Interviewer: The target is an aromatic ring hydroxylase from Archangiaceae: MSVRESIADLVARYAWAYDTRDWDALIACFTPDASLTLRVTGGDLVGPFRGHAEIMRLMRDSAAAQDDRRRHVCTNLVVDLSGPGAATARSYLTLISVRDGRLDVLSTGTYTDEVVQAGESWRLRSRHIELDLPSDGRRPR

The starting antibody Fv, with its heavy chain (HC) and light chain (LC) each numbered sequentially, is: VH: QVQLQESGPGLVAPSQSLSITCTVSGFSLTYYAVNWVRQPPGKGLEWLGMIKSSGKTYYNSALKSRLSISKDNSKSQVFLKMNSLHTDDTARYYCARDNFLMMRYWGQGTTLTVSS VL: DIVLTQSPASLSASVGETVTITCRASGNAYSSIAWYQQKQGKSPQLLVYYANKLVDGVPSRFSGSGSGTQYSLKINSLQPEDFGSYYCQHRPGYSITFGGGTKLEIK

Structure prediction before any mutation:
């Protein structure tokens, strides 16, 4: 499997793990010292959340507050190698929500990732989530 | 500029109902949650509830039976209703915007007095 | 719901001193703790979220720490403008509680 294919799989495994609440799979996407930041464009930077404990607490809290079925659809992956076993990955996020029989695009955004190789697998050393709209809910109608 | 402003009746008799309006500007209620918090004179802060951008509501469990939060997105207004008022509901009532882990922007608050 | 107990309820200190305010949770708060400052006659102002994340624009003399059931707000080199009340808050998603508050008076 090429480096790009492995990083594409990592980005997909993150989304799959969160959407299915597979917390063991999600924590495995991160290095032990990883960091996570996020911002709604034009707003405050949130984070950094550092290490497995802080990141996973954020993920569990966020999922517990959500009462919809979500799909994190990741596309437009660009991988730039930055050294041996290191790369930057950028991708688009389309966040889709199903609630009460209704399907909505909840938000769009980008992931900017630092990824590192650990053995045969790749892991996120850092992820920045830039959202075009808050992920709190969908536009009511 | 993000702004929130509360307006209410000021004075209400016991056993009556309260309605307070939070008018927001500089952001859309279709994207942001709003919280209600009160503070009795000389006392601490008490969270009352929130309404999410989706319209989903959550309430302080001790007060849930008396509270209702709603909104009108087109008017940029959030409404707090409270039934069966007591004199100890006398407080300053705030609305505040929630933005992912942050309750950063607050209104100036409006004082409600429940007369005896 | 988790109950938050702040201590001390009131505190007097001189300019330049370092003070620490504590917030004890009745159960594991998992670092979902925020700290607010409220100056007399004003709305609360967020200082710290998620136990130790400082809000942009808040002076670096403020810091939050803690885990589990024990959390603290520390103010290094106390300034006259730091006078007021401080509240901790637990926010595990869509349920929010506040501590009882700590009144900080400058000598």

Designer: Every structure and effect on binding here is a computer prediction, not a measurement.

Interviewer: What do HC serine 54 to asparagine and LC tyrosine 49 to asparagine together do to binding?

Designer: They greatly weaken predicted binding. HC Ser54 only grazes the target, while framework residue LC Tyr49 packs on target Val46 and hydrogen-bonds to the Gly47 backbone. Losing that ring is a plausible cause, but the edits come together and the variant has no reliable pose.

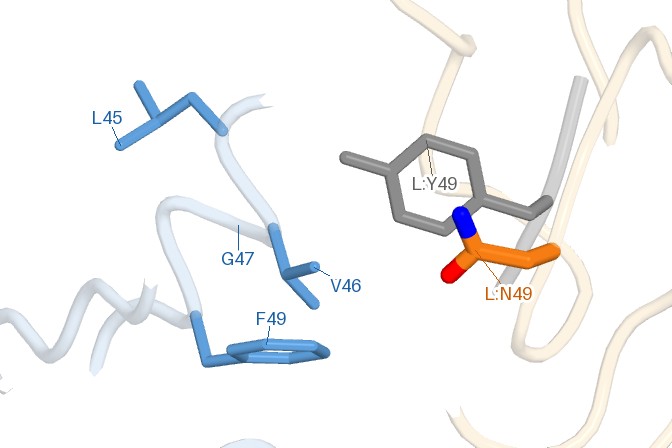
LC tyrosine 49 to asparagine near target Val46 and Gly47, with the old side chain gray, the new one orange and the target blue. Here and below, any dashes link polar atoms that lie close in one sampled model; the description keeps to bonds found in a majority of the models.

Interviewer: Is the starting design, our template, improved by LC lysine 53 to arginine?

Designer: It appears not; predicted binding worsens sharply. This CDR-L2 lysine hydrogen-bonds to the target's Pro48 backbone, lies against Phe49 and forms a salt bridge with Glu54. Arginine keeps the charge yet gives no dependable pose, so perhaps its broader tip does not fit.

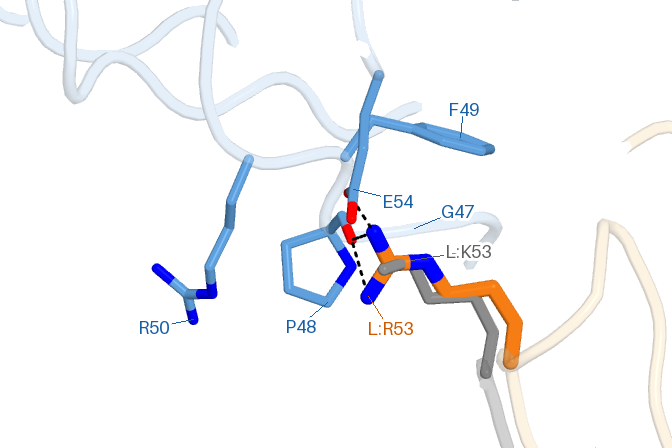
LC lysine 53 to arginine near target Pro48, Phe49 and Glu54.

Interviewer: If LC tyrosine 94 to asparagine were the only difference from the template, would binding remain the same?

Designer: No, it is predicted to increase, and this variant becomes the template. The CDR-L3 tyrosine rests on target Ala65, which asparagine merely brushes. Elsewhere, HC Ser54 gains packing on target Arg138 and LC Tyr50 on target Asp61, while HC Lys52 and Ser53 lose contacts with target Asp136. These exchanges do not clearly explain the gain.

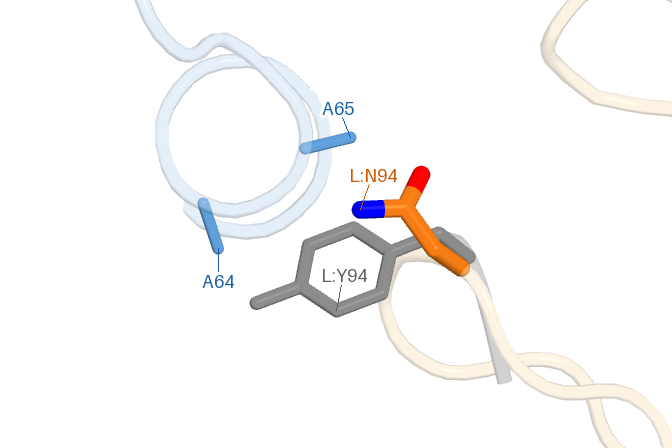
LC tyrosine 94 to asparagine near target Ala64 and Ala65.

Interviewer: How does HC tyrosine 32 to aspartate compare with the new template?

Designer: It probably underperforms. The CDR-H1 ring packs on target Pro134, whereas aspartate makes no lasting contact. A short, charged side chain is likely a poor partner for proline's nonpolar surface.

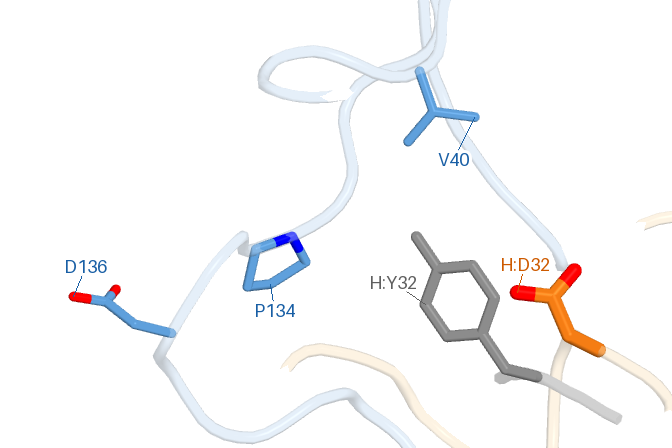
HC tyrosine 32 to aspartate near target Val40, Pro134 and Asp136.

Interviewer: What does LC glycine 93 to leucine do?

Designer: It weakens modelled binding greatly. The CDR-L3 glycine just reaches target Ala65, and with leucine no trustworthy pose emerges. The template's arrangement may leave little room for a side chain here.

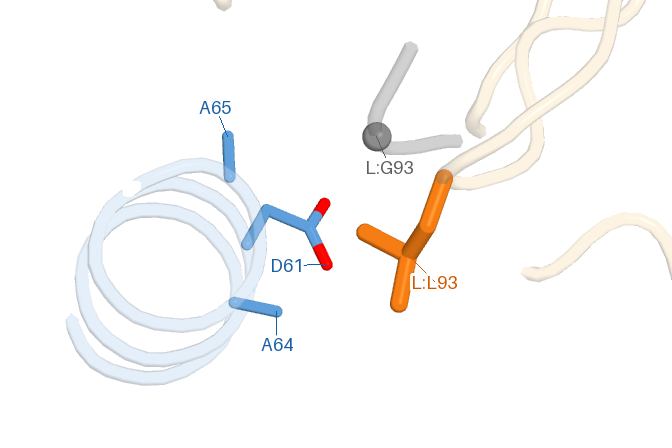
LC glycine 93 to leucine near target Asp61, Ala64 and Ala65.

Interviewer: Is the binder improved by HC serine 53 to aspartate with LC serine 31 to tyrosine?

Designer: Apparently not; predicted binding is far worse. HC Ser53 hydrogen-bonds to the target's Arg138 backbone, and LC Ser31 sits against target Arg57. Neither replacement keeps a steady contact, and the pose shifts. Aspartate could be repelled by nearby target Asp136, or tyrosine could be too bulky; the pair cannot tell us which.

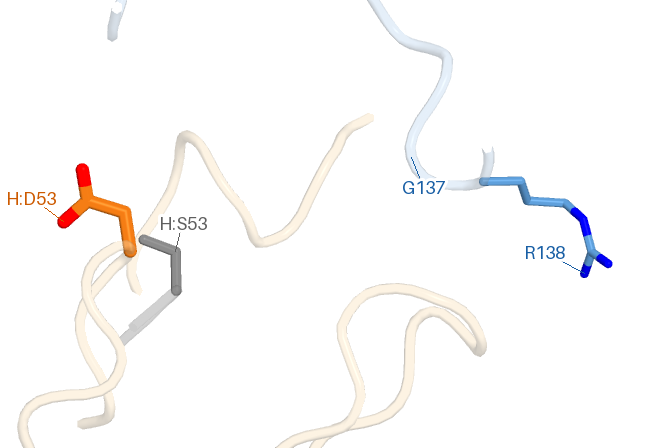
HC serine 53 to aspartate near target Gly137 and Arg138.

Interviewer: With HC tyrosine 31 to threonine alone, would binding stay the same?

Designer: Yes, it is expected to, and the template stays. Tyrosine covers target Leu133, Pro134, Arg139 and Pro140, and hydrogen-bonds to Arg139. Threonine keeps only Leu133 and Pro134. The outer contacts seem dispensable, although new packing by HC Phe100 on the target's helix may compensate.

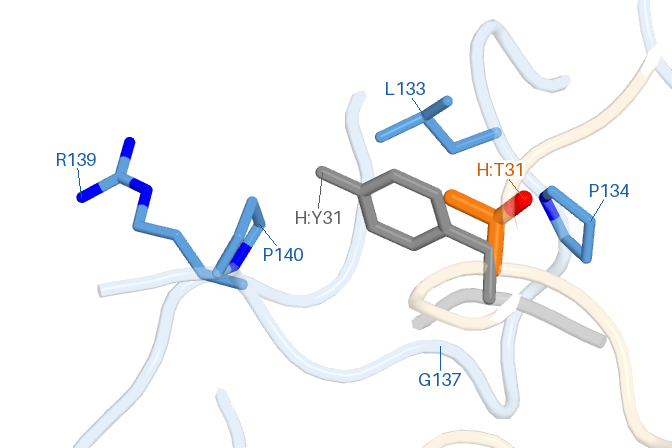
HC tyrosine 31 to threonine near target Leu133, Pro134, Arg139 and Pro140.

Interviewer: Evaluate HC tyrosine 32 to phenylalanine combined with LC glycine 93 to leucine.

Designer: The pair probably underperforms the template. The pose shifts, and HC Phe32 packs on target Val40, Gly42 and Gly43 instead of Pro134. LC Leu93 now meets target Ala65 and Asp136. Leucine can evidently be accommodated in a different arrangement, but neither edit can be assigned the loss.

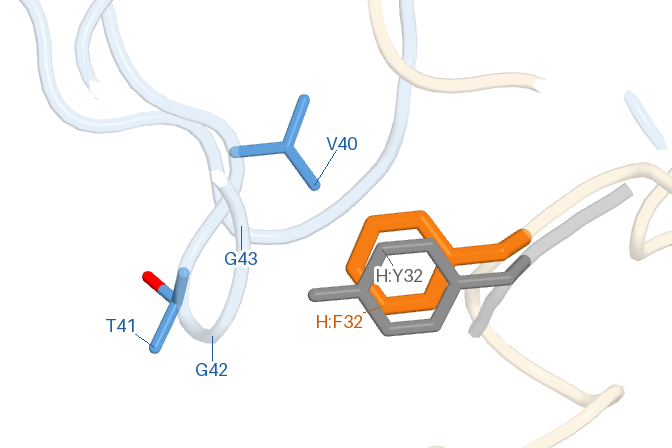
HC tyrosine 32 to phenylalanine near target Val40, Gly42 and Gly43, with the old binder laid onto the new pose.

Interviewer: What happens to binding with LC lysine 53 to phenylalanine?

Designer: It is predicted to fall steeply, with no convincing pose. A ring might pack on target Phe49, but it cannot replace lysine's bonds to target Pro48 and Glu54. Taken with arginine, this suggests the site needs both positive charge and a slender shape.

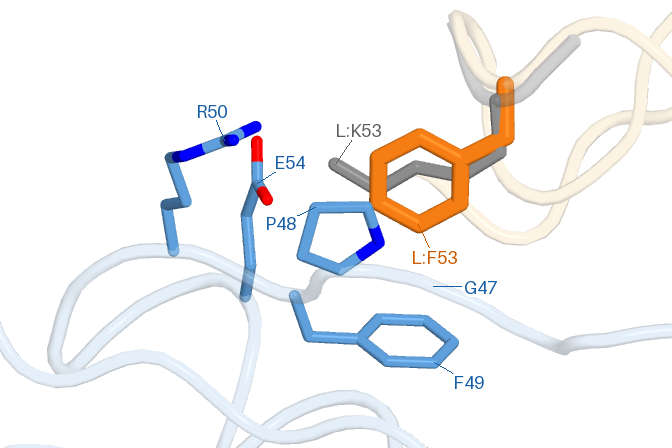
LC lysine 53 to phenylalanine near target Pro48, Phe49 and Glu54.

Interviewer: Do HC alanine 33 to serine and HC asparagine 99 to tyrosine improve the binder?

Designer: It appears so, by a large predicted margin, and both enter the template. In CDR-H1, Ala33 hardly reaches target Asp136, while serine's hydroxyl hydrogen-bonds to it. In CDR-H3, Asn99 has no stable contact, while tyrosine packs on target Val40, Gly43, Asp44 and Val46 and hydrogen-bonds to the backbones of Val40 and Asp44. Neighboring HC Phe100 also gains target Arg39 and Val46. Both edits seem to put idle positions to work, but their shares are unknown.

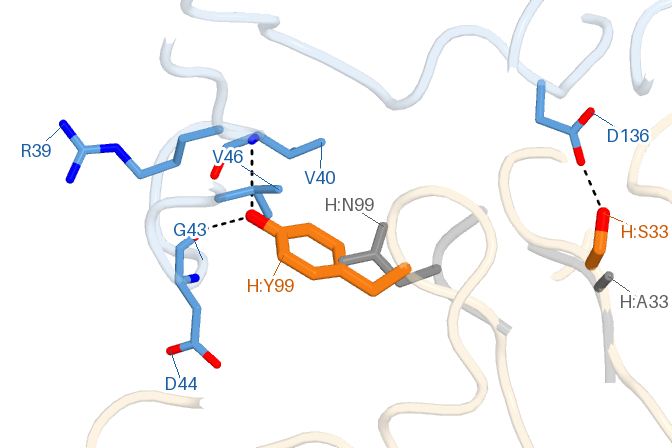
HC alanine 33 to serine and asparagine 99 to tyrosine near target Val40, Asp44, Val46 and Asp136.

Interviewer: If HC serine 53 to alanine and LC tyrosine 30 to aspartate were the only differences from this template, would binding hold?

Designer: Yes, the prediction is about level, so neither is kept. HC Ser53 now hydrogen-bonds to the target's Gly137 backbone, which alanine only skims. LC Asp30 retains the backbone hydrogen bond to target Arg57 and trades ring packing for a salt bridge. The effects may cancel, or both may be small.

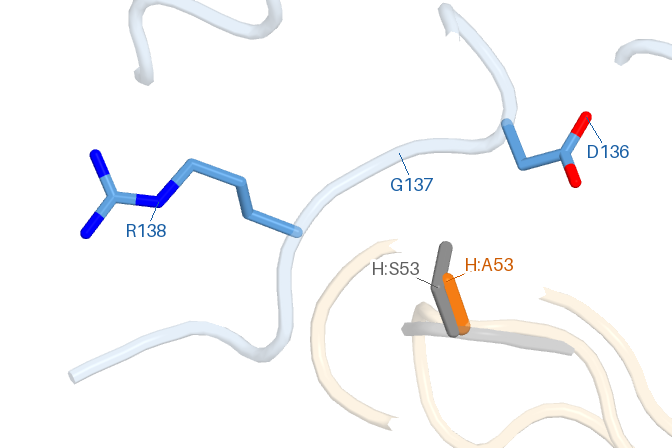
HC serine 53 to alanine near target Asp136, Gly137 and Arg138.

Interviewer: How does HC lysine 56 to arginine measure up?

Designer: It probably matches the template, which stays. Both side chains reach from CDR-H2 to form a salt bridge with target Asp67. Arginine adds packing there but also approaches positively charged target Arg99, possibly offsetting any benefit.

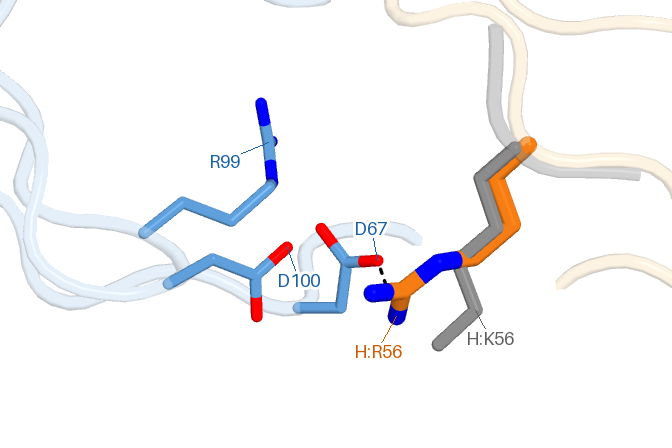
HC lysine 56 to arginine near target Asp67 and Arg99.

Interviewer: What do HC arginine 104 to tryptophan and LC serine 32 to isoleucine do?

Designer: They weaken computed binding. HC Trp104 packs on target Asp44 and Val46 and hydrogen-bonds to Asp44, but gives up arginine's salt bridge with it. LC Ile32 packs on target Arg57 and Asp61 but loses serine's hydrogen bond to Asp61. HC Met102 also leaves target Val46. Added packing seems poor compensation for polar partners at these acids, though either edit could be responsible.

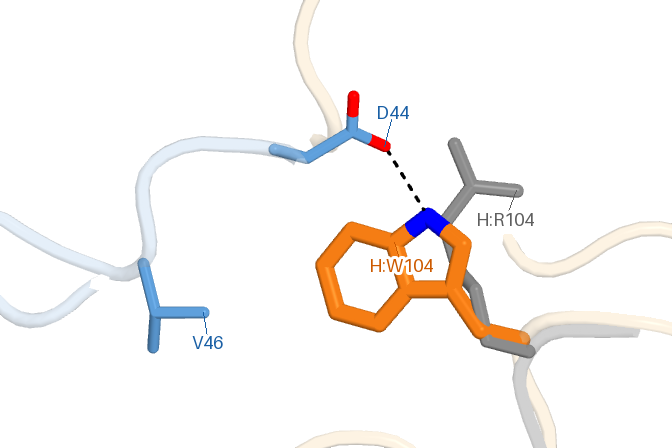
HC arginine 104 to tryptophan near target Asp44 and Val46.

Interviewer: Does LC serine 31 to glycine improve the binder?

Designer: It appears not; predicted binding hardly changes, and serine stays. In this template, neither residue at that CDR-L1 position holds a contact with the target, so there seems little to lose.

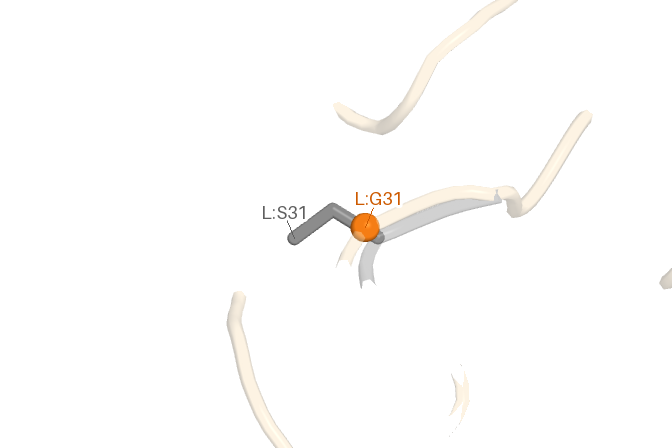
LC serine 31 to glycine, with no target residue close enough to draw.

Interviewer: Would binding remain the same with only LC tyrosine 49 to lysine?

Designer: No, it is expected to drop heavily. Lysine gives up the contacts with target Val46 and Gly47 and barely reaches Leu45. LC Tyr50 also loses its packing on target Leu58 and its hydrogen bond to Asp61, and HC Met102 slips off target Val46. The ring probably supports its neighbors too, which fits the earlier asparagine variant.

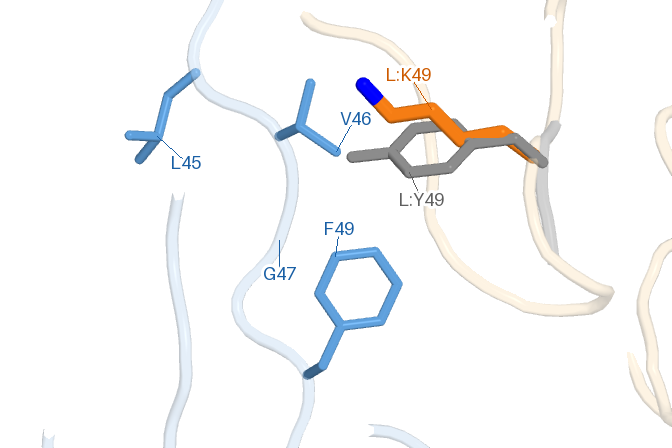
LC tyrosine 49 to lysine near target Leu45, Val46 and Gly47.

Interviewer: Evaluate HC lysine 56 to arginine together with LC serine 31 to glycine.

Designer: They probably match the template, as each does alone, and are not carried forward. HC Arg56 preserves the salt bridge with target Asp67, and LC Gly31, like the serine, makes no steady contact.

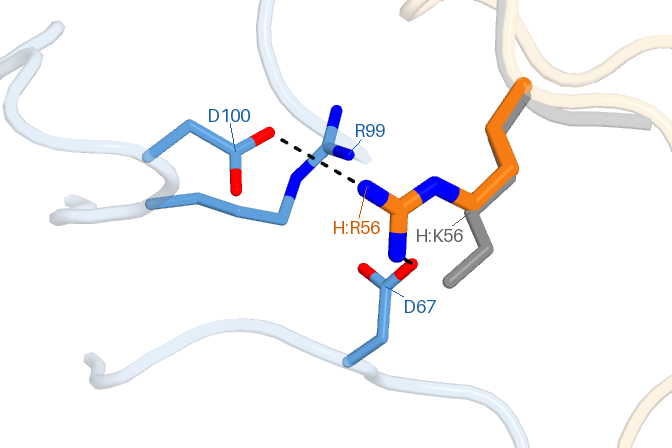
HC lysine 56 to arginine near target Asp67 and Arg99.

Interviewer: Which design is best overall?

Designer: The one carrying LC tyrosine 94 to asparagine, HC alanine 33 to serine and HC asparagine 99 to tyrosine. Its predicted binding is far better than the starting design's, and its modelled interface is confident. Its sequence is: VH: QVQLQESGPGLVAPSQSLSITCTVSGFSLTYYSVNWVRQPPGKGLEWLGMIKSSGKTYYNSALKSRLSISKDNSKSQVFLKMNSLHTDDTARYYCARDYFLMMRYWGQGTTLTVSS VL: DIVLTQSPASLSASVGETVTITCRASGNAYSSIAWYQQKQGKSPQLLVYYANKLVDGVPSRFSGSGSGTQYSLKINSLQPEDFGSYYCQHRPGNSITFGGGTKLEIK

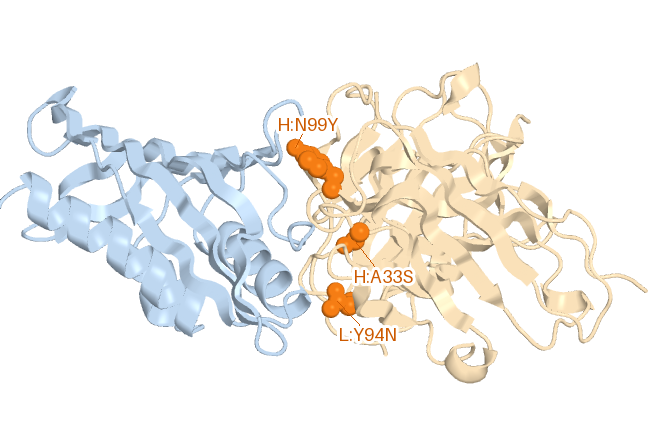
The whole final complex, with the target pale blue, the binder pale orange and the side chains that differ from the start as orange spheres.

Interviewer: What does this target want from a binder?

Designer: The predictions favor aromatic cover for the target's stretch from Leu38 to Phe49, supplied by HC Tyr99, HC Phe100 and LC Tyr49, with both tyrosines also bonding to its backbone. They favor lysine at LC 53 for target Pro48, Phe49 and Glu54, and tyrosine at HC 32 against target Pro134.

The best design gives the target's acids polar or positive partners: HC Arg104 for Asp44, LC Ser32 and Tyr50 for Asp61, HC Lys56 for Asp67, and HC Ser33 and Lys52 for Asp136. Beside target Ala65, the predictions prefer glycine at LC 93 and asparagine at LC 94, which ends up hydrogen-bonding to that residue's backbone.

HC 31 tolerates threonine, HC 56 arginine and LC 31 glycine, without predicted gain. The predictions discourage replacing LC Tyr49 or LC Lys53, putting aspartate at HC 32, adding bulk at LC 93, and trading the polar partners of target Asp44 and Asp61 together for hydrophobic ones.